Researcher: The target is a Rieske domain-containing protein from Alphaproteobacteria: MAWHAVAKAEDVAEGTVRAASAAGIMLALYRIDGAFYATSDVCTHAFALLSDGYLDGDCIECPIHQALFHVPTGEVRSEPASVPLKTYPIRLEGDTLMVEIAED

The starting binder is an antibody Fv: VH: EVQLQQSGPELVKPGASVKISCKASGYTFSNHVMHWVKQSHGKSLEWVGYTFAFEGRIGYNQKFKSKATLTLDNSSRTAYMELRSLTSEDSAVYYCVRTLLRRGKSFLDYWGQGTTLTVSS VL: DIKMTQSPSSMYASLGERVTITCKASQGIYGWLSWFQQKPGKSPKTLIYRTSNLYDGVPSRFSGSGSGQDYSLTISSLEYEDMGIYYCLQDASLSLTFGAGTKLELK

Where do they meet?

Modeller: Around target Phe47, which is enclosed by H:Val33, H:His35, H:Tyr50 and L:Leu96. CDR-H2 covers Met26 and Val42, CDR-H3 reaches Asp52, and the light chain meets His45, Ile64 and His65. H: and L: mark the binder's heavy and light chains, each numbered sequentially; unprefixed residues are the target's. All structures and binding changes here are computed, not measured.

Researcher: Do methionine in place of H:Asn31, glutamate in place of H:Leu101 and isoleucine in place of L:Leu94 improve affinity?

Modeller: No, predicted affinity drops sharply, and no reliable pose emerges. H:Leu101 lies against Val42, Ala48 and Leu49, so burying a charge there may be costly, but this round cannot separate the substitutions.

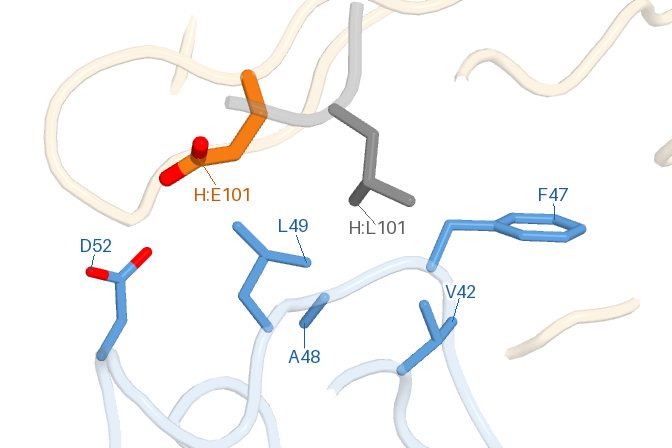
Glutamate in place of H:Leu101, overlaid on the earlier pose near Val42, Ala48 and Leu49, with the old side chain gray, the new orange and the target blue. Each close-up shows one of several predicted models, with close polar atoms joined by dashes; the text follows the consensus of the predictions, so the two can differ.

Researcher: With isoleucine in place of H:Arg57, would binding suffer?

Modeller: Yes, predicted binding suffers badly, and the placement becomes uncertain. Arginine hydrogen-bonds to the backbone of Val42 and Cys43, which an isoleucine side chain cannot do.

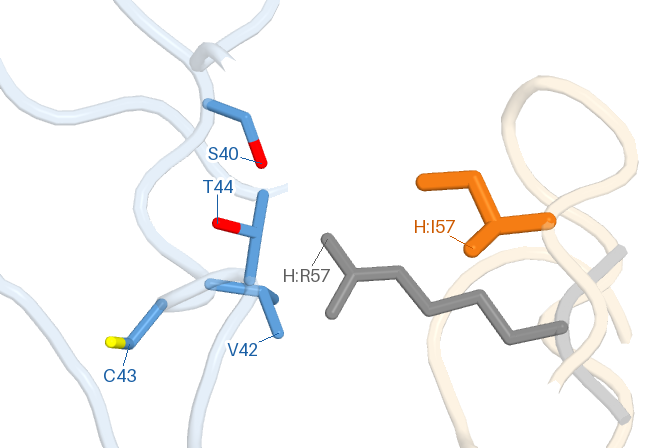
Isoleucine in place of H:Arg57, near Val42 and Cys43.

Researcher: Does proline in place of H:Val33 weaken the interaction?

Modeller: No, the modelled interaction tightens greatly. Proline touches Phe47 as valine did, and H:Phe52 now reaches that ring too. Proline's rigidity may help shape the pocket. This becomes the incumbent, the best design so far, on which we build.

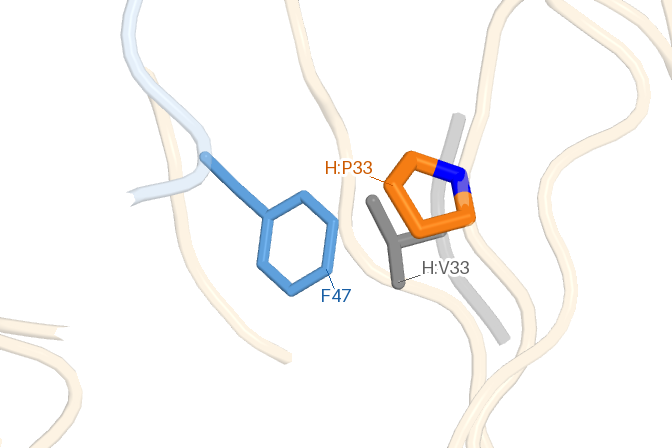
Proline in place of H:Val33, beside Phe47.

Researcher: Do histidine in place of H:Phe54 and methionine in place of H:Leu108 improve affinity?

Modeller: Yes, predicted affinity improves, and both are kept. Histidine retains the packing on Ile25, Met26 and Val42 while adding hydrogen bonds to Ser40 and the Met26 backbone, though H:Asn31 slips off Met26. Neither residue at H:108 has a lasting target contact, so histidine is the likelier cause, although it is not tested alone.

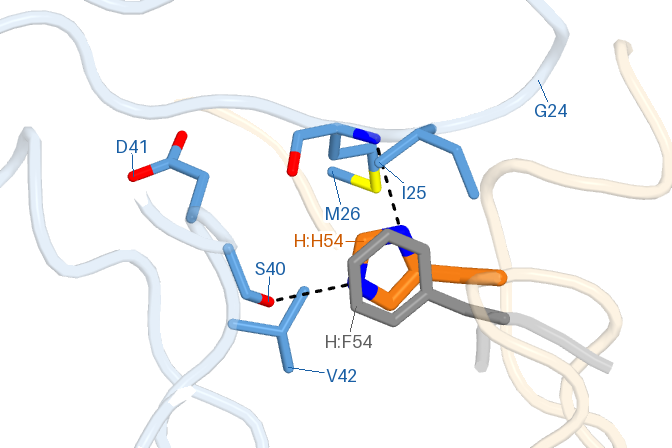
Histidine in place of H:Phe54, near Ile25, Met26, Ser40 and Val42.

Researcher: Would binding suffer with glycine in place of H:Tyr50?

Modeller: Yes, severely, in the prediction. Glycine leaves Phe47 without the tyrosine's packing. The hydrogen bonds from H:His54 to Ser40 and from L:Leu94 to His45 also go, suggesting that this aromatic wall steadies the wider interface.

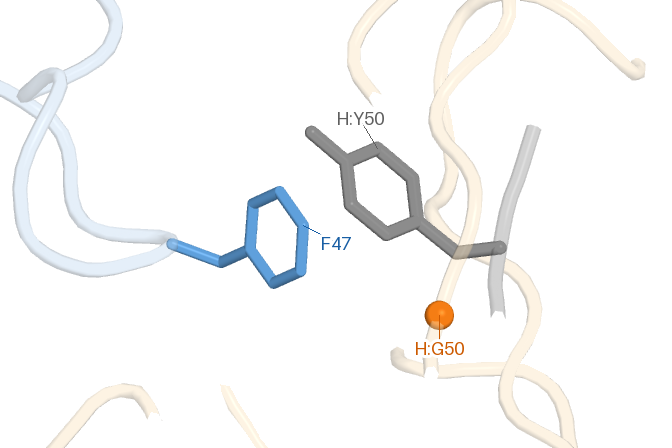
Glycine in place of H:Tyr50, beside Phe47.

Researcher: Do aspartate in place of H:Glu55 and phenylalanine in place of H:Leu101 weaken the interaction?

Modeller: Yes, the computed interaction weakens. Glutamate hydrogen-bonds to Ser40 and Tyr88 and rests against Lys86; the shorter aspartate holds none of them. H:His54 and H:Arg57 lose Ser40 too. Phenylalanine keeps leucine's contacts and adds Met26, so lost reach at H:55 is plausible, but either substitution could contribute.

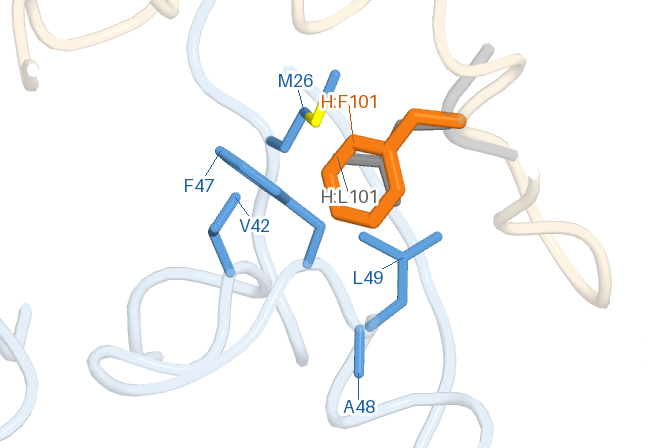
Phenylalanine in place of H:Leu101, near Met26, Val42, Phe47 and Leu49.

Researcher: Do alanine in place of H:Tyr50 and serine in place of H:Arg57 improve affinity?

Modeller: No, predicted affinity falls steeply, with no dependable pose. The pair removes both a wall around Phe47 and the long side chain bonding to Ser40, Val42 and Cys43, consistent with the earlier losses at each position.

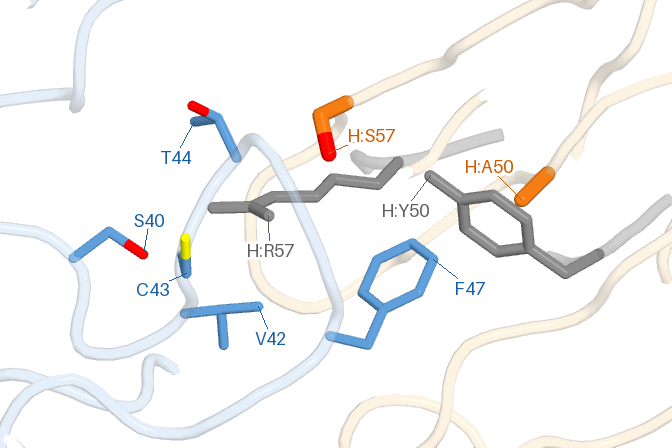
Alanine in place of H:Tyr50 and serine in place of H:Arg57, near Ser40, Val42, Cys43 and Phe47.

Researcher: With arginine in place of L:Tyr30 and isoleucine in place of L:Leu94, would binding suffer?

Modeller: No, it is predicted to hold steady, and the incumbent stays. Arginine trades tyrosine's contact with His65 for a hydrogen bond to Gln66. Isoleucine preserves the packing on His45, Ala46 and Phe47, along with the backbone-to-backbone bond to His45, which needs no particular side chain.

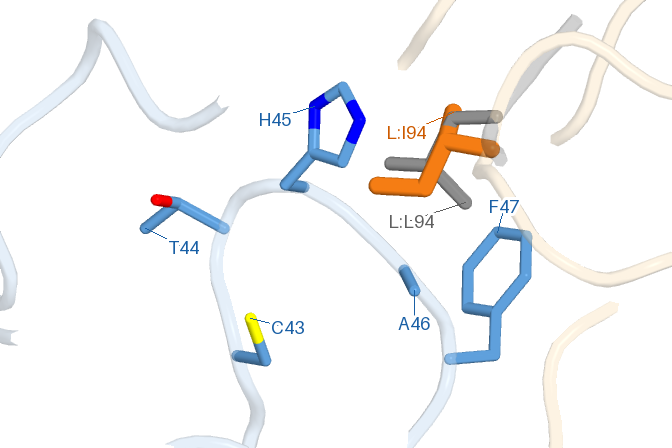
Isoleucine in place of L:Leu94, near His45, Ala46 and Phe47.

Researcher: Does tryptophan in place of H:Phe52 weaken the interaction?

Modeller: Yes, the modelled interaction weakens greatly. Tryptophan still touches Met26, Val42 and Phe47, but H:His54 loses its bond to Ser40, H:Glu55 leaves Lys86 and H:Leu101 leaves Val42. The larger ring probably crowds its neighbours.

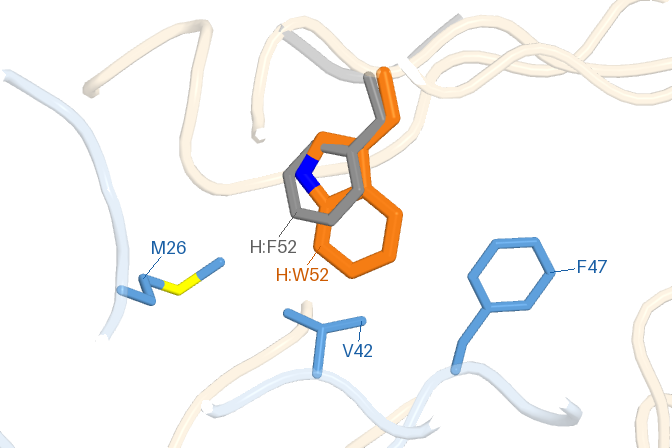
Tryptophan in place of H:Phe52, near Met26, Val42 and Phe47.

Researcher: Do arginine in place of H:Asn31, phenylalanine in place of H:His54 and lysine in place of H:Arg103 improve affinity?

Modeller: No, predicted affinity drops. Arginine packs on Met26 and lysine forms a salt bridge with Asp52, where their predecessors only brush the target. However, phenylalanine gives up both of histidine's hydrogen bonds, and H:Arg57 loses Ser40. Those losses may outweigh the gains, though no substitution is isolated.

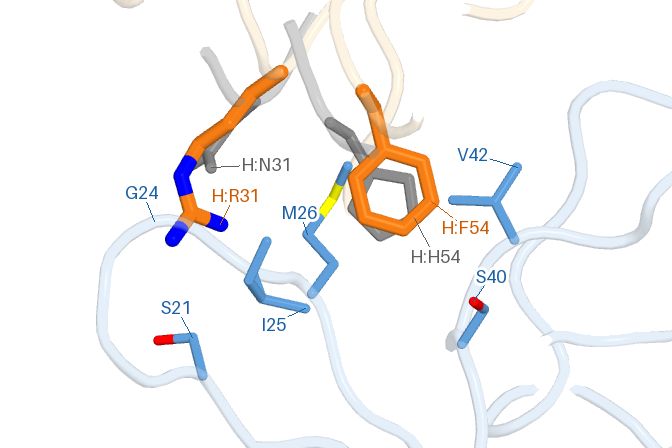
Arginine in place of H:Asn31 and phenylalanine in place of H:His54, near Ile25, Met26 and Ser40.

Researcher: Would binding suffer with lysine in place of H:Arg57?

Modeller: Yes, it is expected to suffer. Lysine keeps the charge but only grazes Val42, losing the bonds to Ser40 and the Val42 and Cys43 backbone. The site seems to need arginine's broad guanidinium group, which donates hydrogen bonds in several directions.

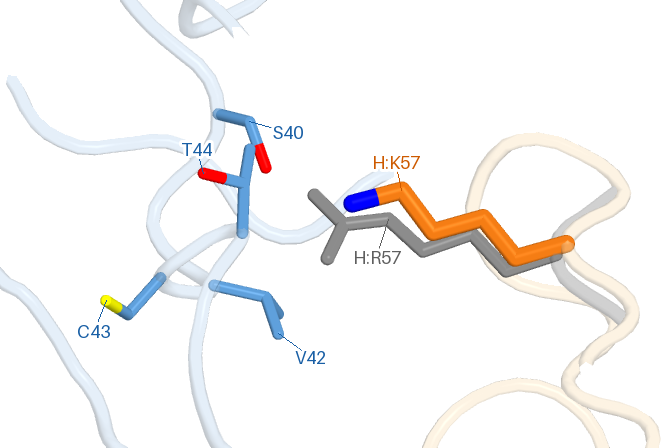
Lysine in place of H:Arg57, near Ser40, Val42 and Cys43.

Researcher: Do histidine in place of H:Ser30, glutamate in place of H:Asn31 and lysine in place of H:Gly104 weaken the interaction?

Modeller: No, the computed interaction tightens, and all three enter the incumbent. Histidine settles against Gly24 and glutamate against Met26, where the shorter originals hardly reach. Lysine keeps glycine's backbone bond to Asp52. Fuller packing at the rim may explain the gain, but the credit cannot be divided.

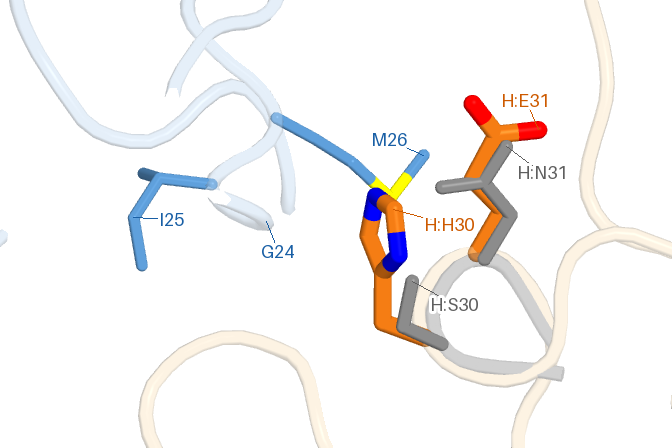
Histidine in place of H:Ser30 and glutamate in place of H:Asn31, near Gly24 and Met26.

Researcher: Does glutamine in place of L:Ser93 improve affinity?

Modeller: No, predicted affinity is steady, so serine stays. Both skim His45 and Ala46, and glutamine extends only loosely to His65 and Pro80. Meanwhile H:Glu31 loses Met26 and L:Leu94 loses Ala46, with no clear net effect.

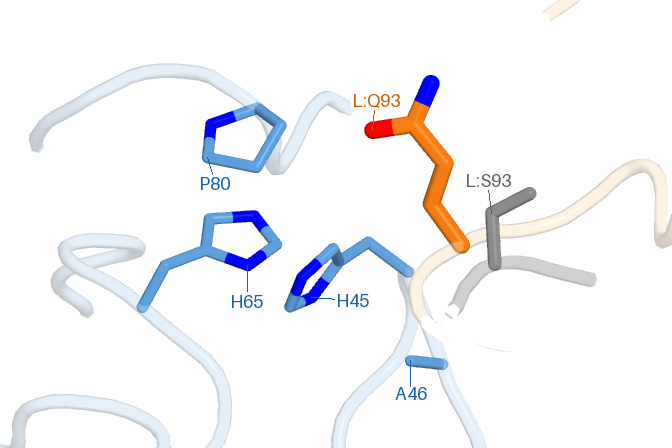
Glutamine in place of L:Ser93, near His45, Ala46, His65 and Pro80.

Researcher: With tyrosine in place of H:Phe52, phenylalanine in place of H:His54 and isoleucine in place of H:Lys104, would binding suffer?

Modeller: Yes, predicted binding suffers heavily. Tyrosine loses Met26, phenylalanine touches only Gly24 and Ile25, and H:Glu55 lets go of Lys86 and Tyr88. Isoleucine retains the backbone bond to Asp52, so the trouble probably lies in CDR-H2, without singling out either ring.

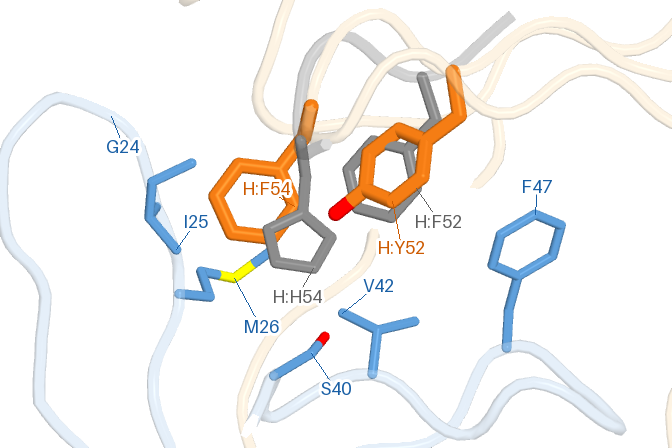
Tyrosine in place of H:Phe52 and phenylalanine in place of H:His54, near Ile25, Met26, Val42 and Phe47.

Researcher: Does glutamate in place of L:Asp91 weaken the interaction?

Modeller: No, the modelled interaction is essentially unaffected, and the incumbent stands. Aspartate has no stable target contact, and glutamate scarcely reaches Ile64. H:Leu101 loses Phe47 without an evident penalty.

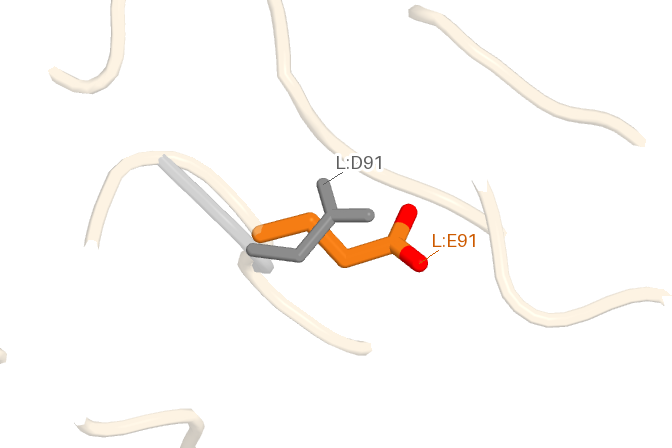
Glutamate in place of L:Asp91, with no target residue close enough to draw.

Researcher: Does phenylalanine in place of H:Leu101, by itself, improve affinity?

Modeller: No, predicted affinity drops. Both residues touch Met26, Val42, Phe47, Ala48 and Leu49, so the contacts do not explain it. The flat, bulkier ring may fit less well, and may also have contributed to the earlier loss alongside aspartate at H:55.

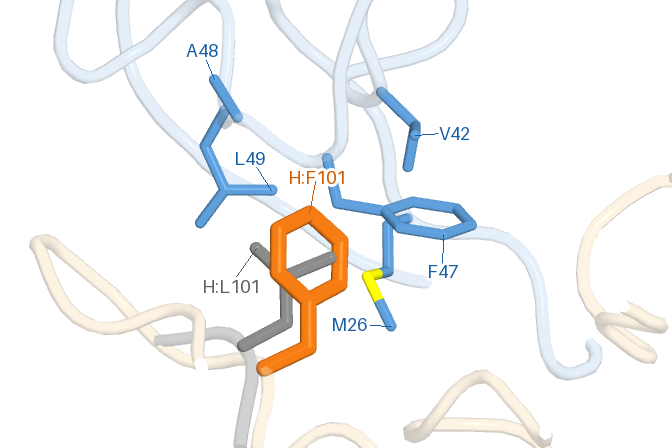
Phenylalanine in place of H:Leu101, near Met26, Val42, Phe47, Ala48 and Leu49.

Researcher: Which design comes out best?

Modeller: The incumbent from round twelve: VH: EVQLQQSGPELVKPGASVKISCKASGYTFHEHPMHWVKQSHGKSLEWVGYTFAHEGRIGYNQKFKSKATLTLDNSSRTAYMELRSLTSEDSAVYYCVRTLLRRKKSFMDYWGQGTTLTVSS VL: DIKMTQSPSSMYASLGERVTITCKASQGIYGWLSWFQQKPGKSPKTLIYRTSNLYDGVPSRFSGSGSGQDYSLTISSLEYEDMGIYYCLQDASLSLTFGAGTKLELK

It carries H:His30, H:Glu31, H:Pro33, H:His54, H:Lys104 and H:Met108, with the light chain unchanged. Its modelled interface is confident, and it is predicted to bind far better than the start.

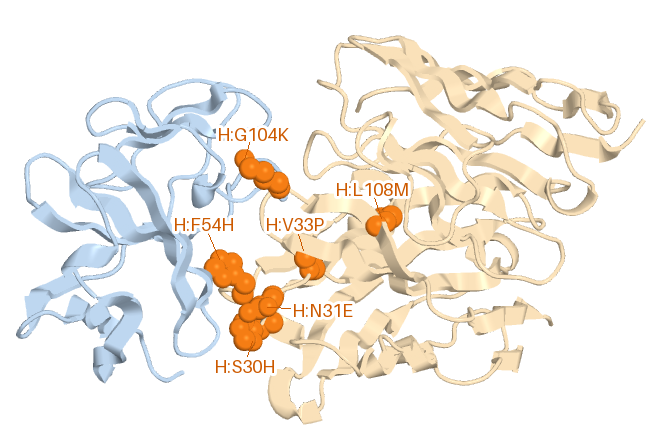
The final complex, with the target pale blue, the binder pale orange and the substituted side chains as orange spheres.

Researcher: What does this target want from a binder?

Modeller: The predictions favor a snug pocket for Phe47, with proline at H:33, tyrosine at H:50, phenylalanine at H:52 and leucine at H:101. Around Ser40 they favor polar side chains with suitable reach: histidine at H:54, glutamate at H:55 and especially arginine at H:57, which also grips the target's backbone. Longer residues at H:30 and H:31 may help at the rim, while the light-chain substitutions offer no gain. The predictions argue against shrinking H:50, enlarging H:52 or H:101, and replacing H:Arg57, even with another positive charge.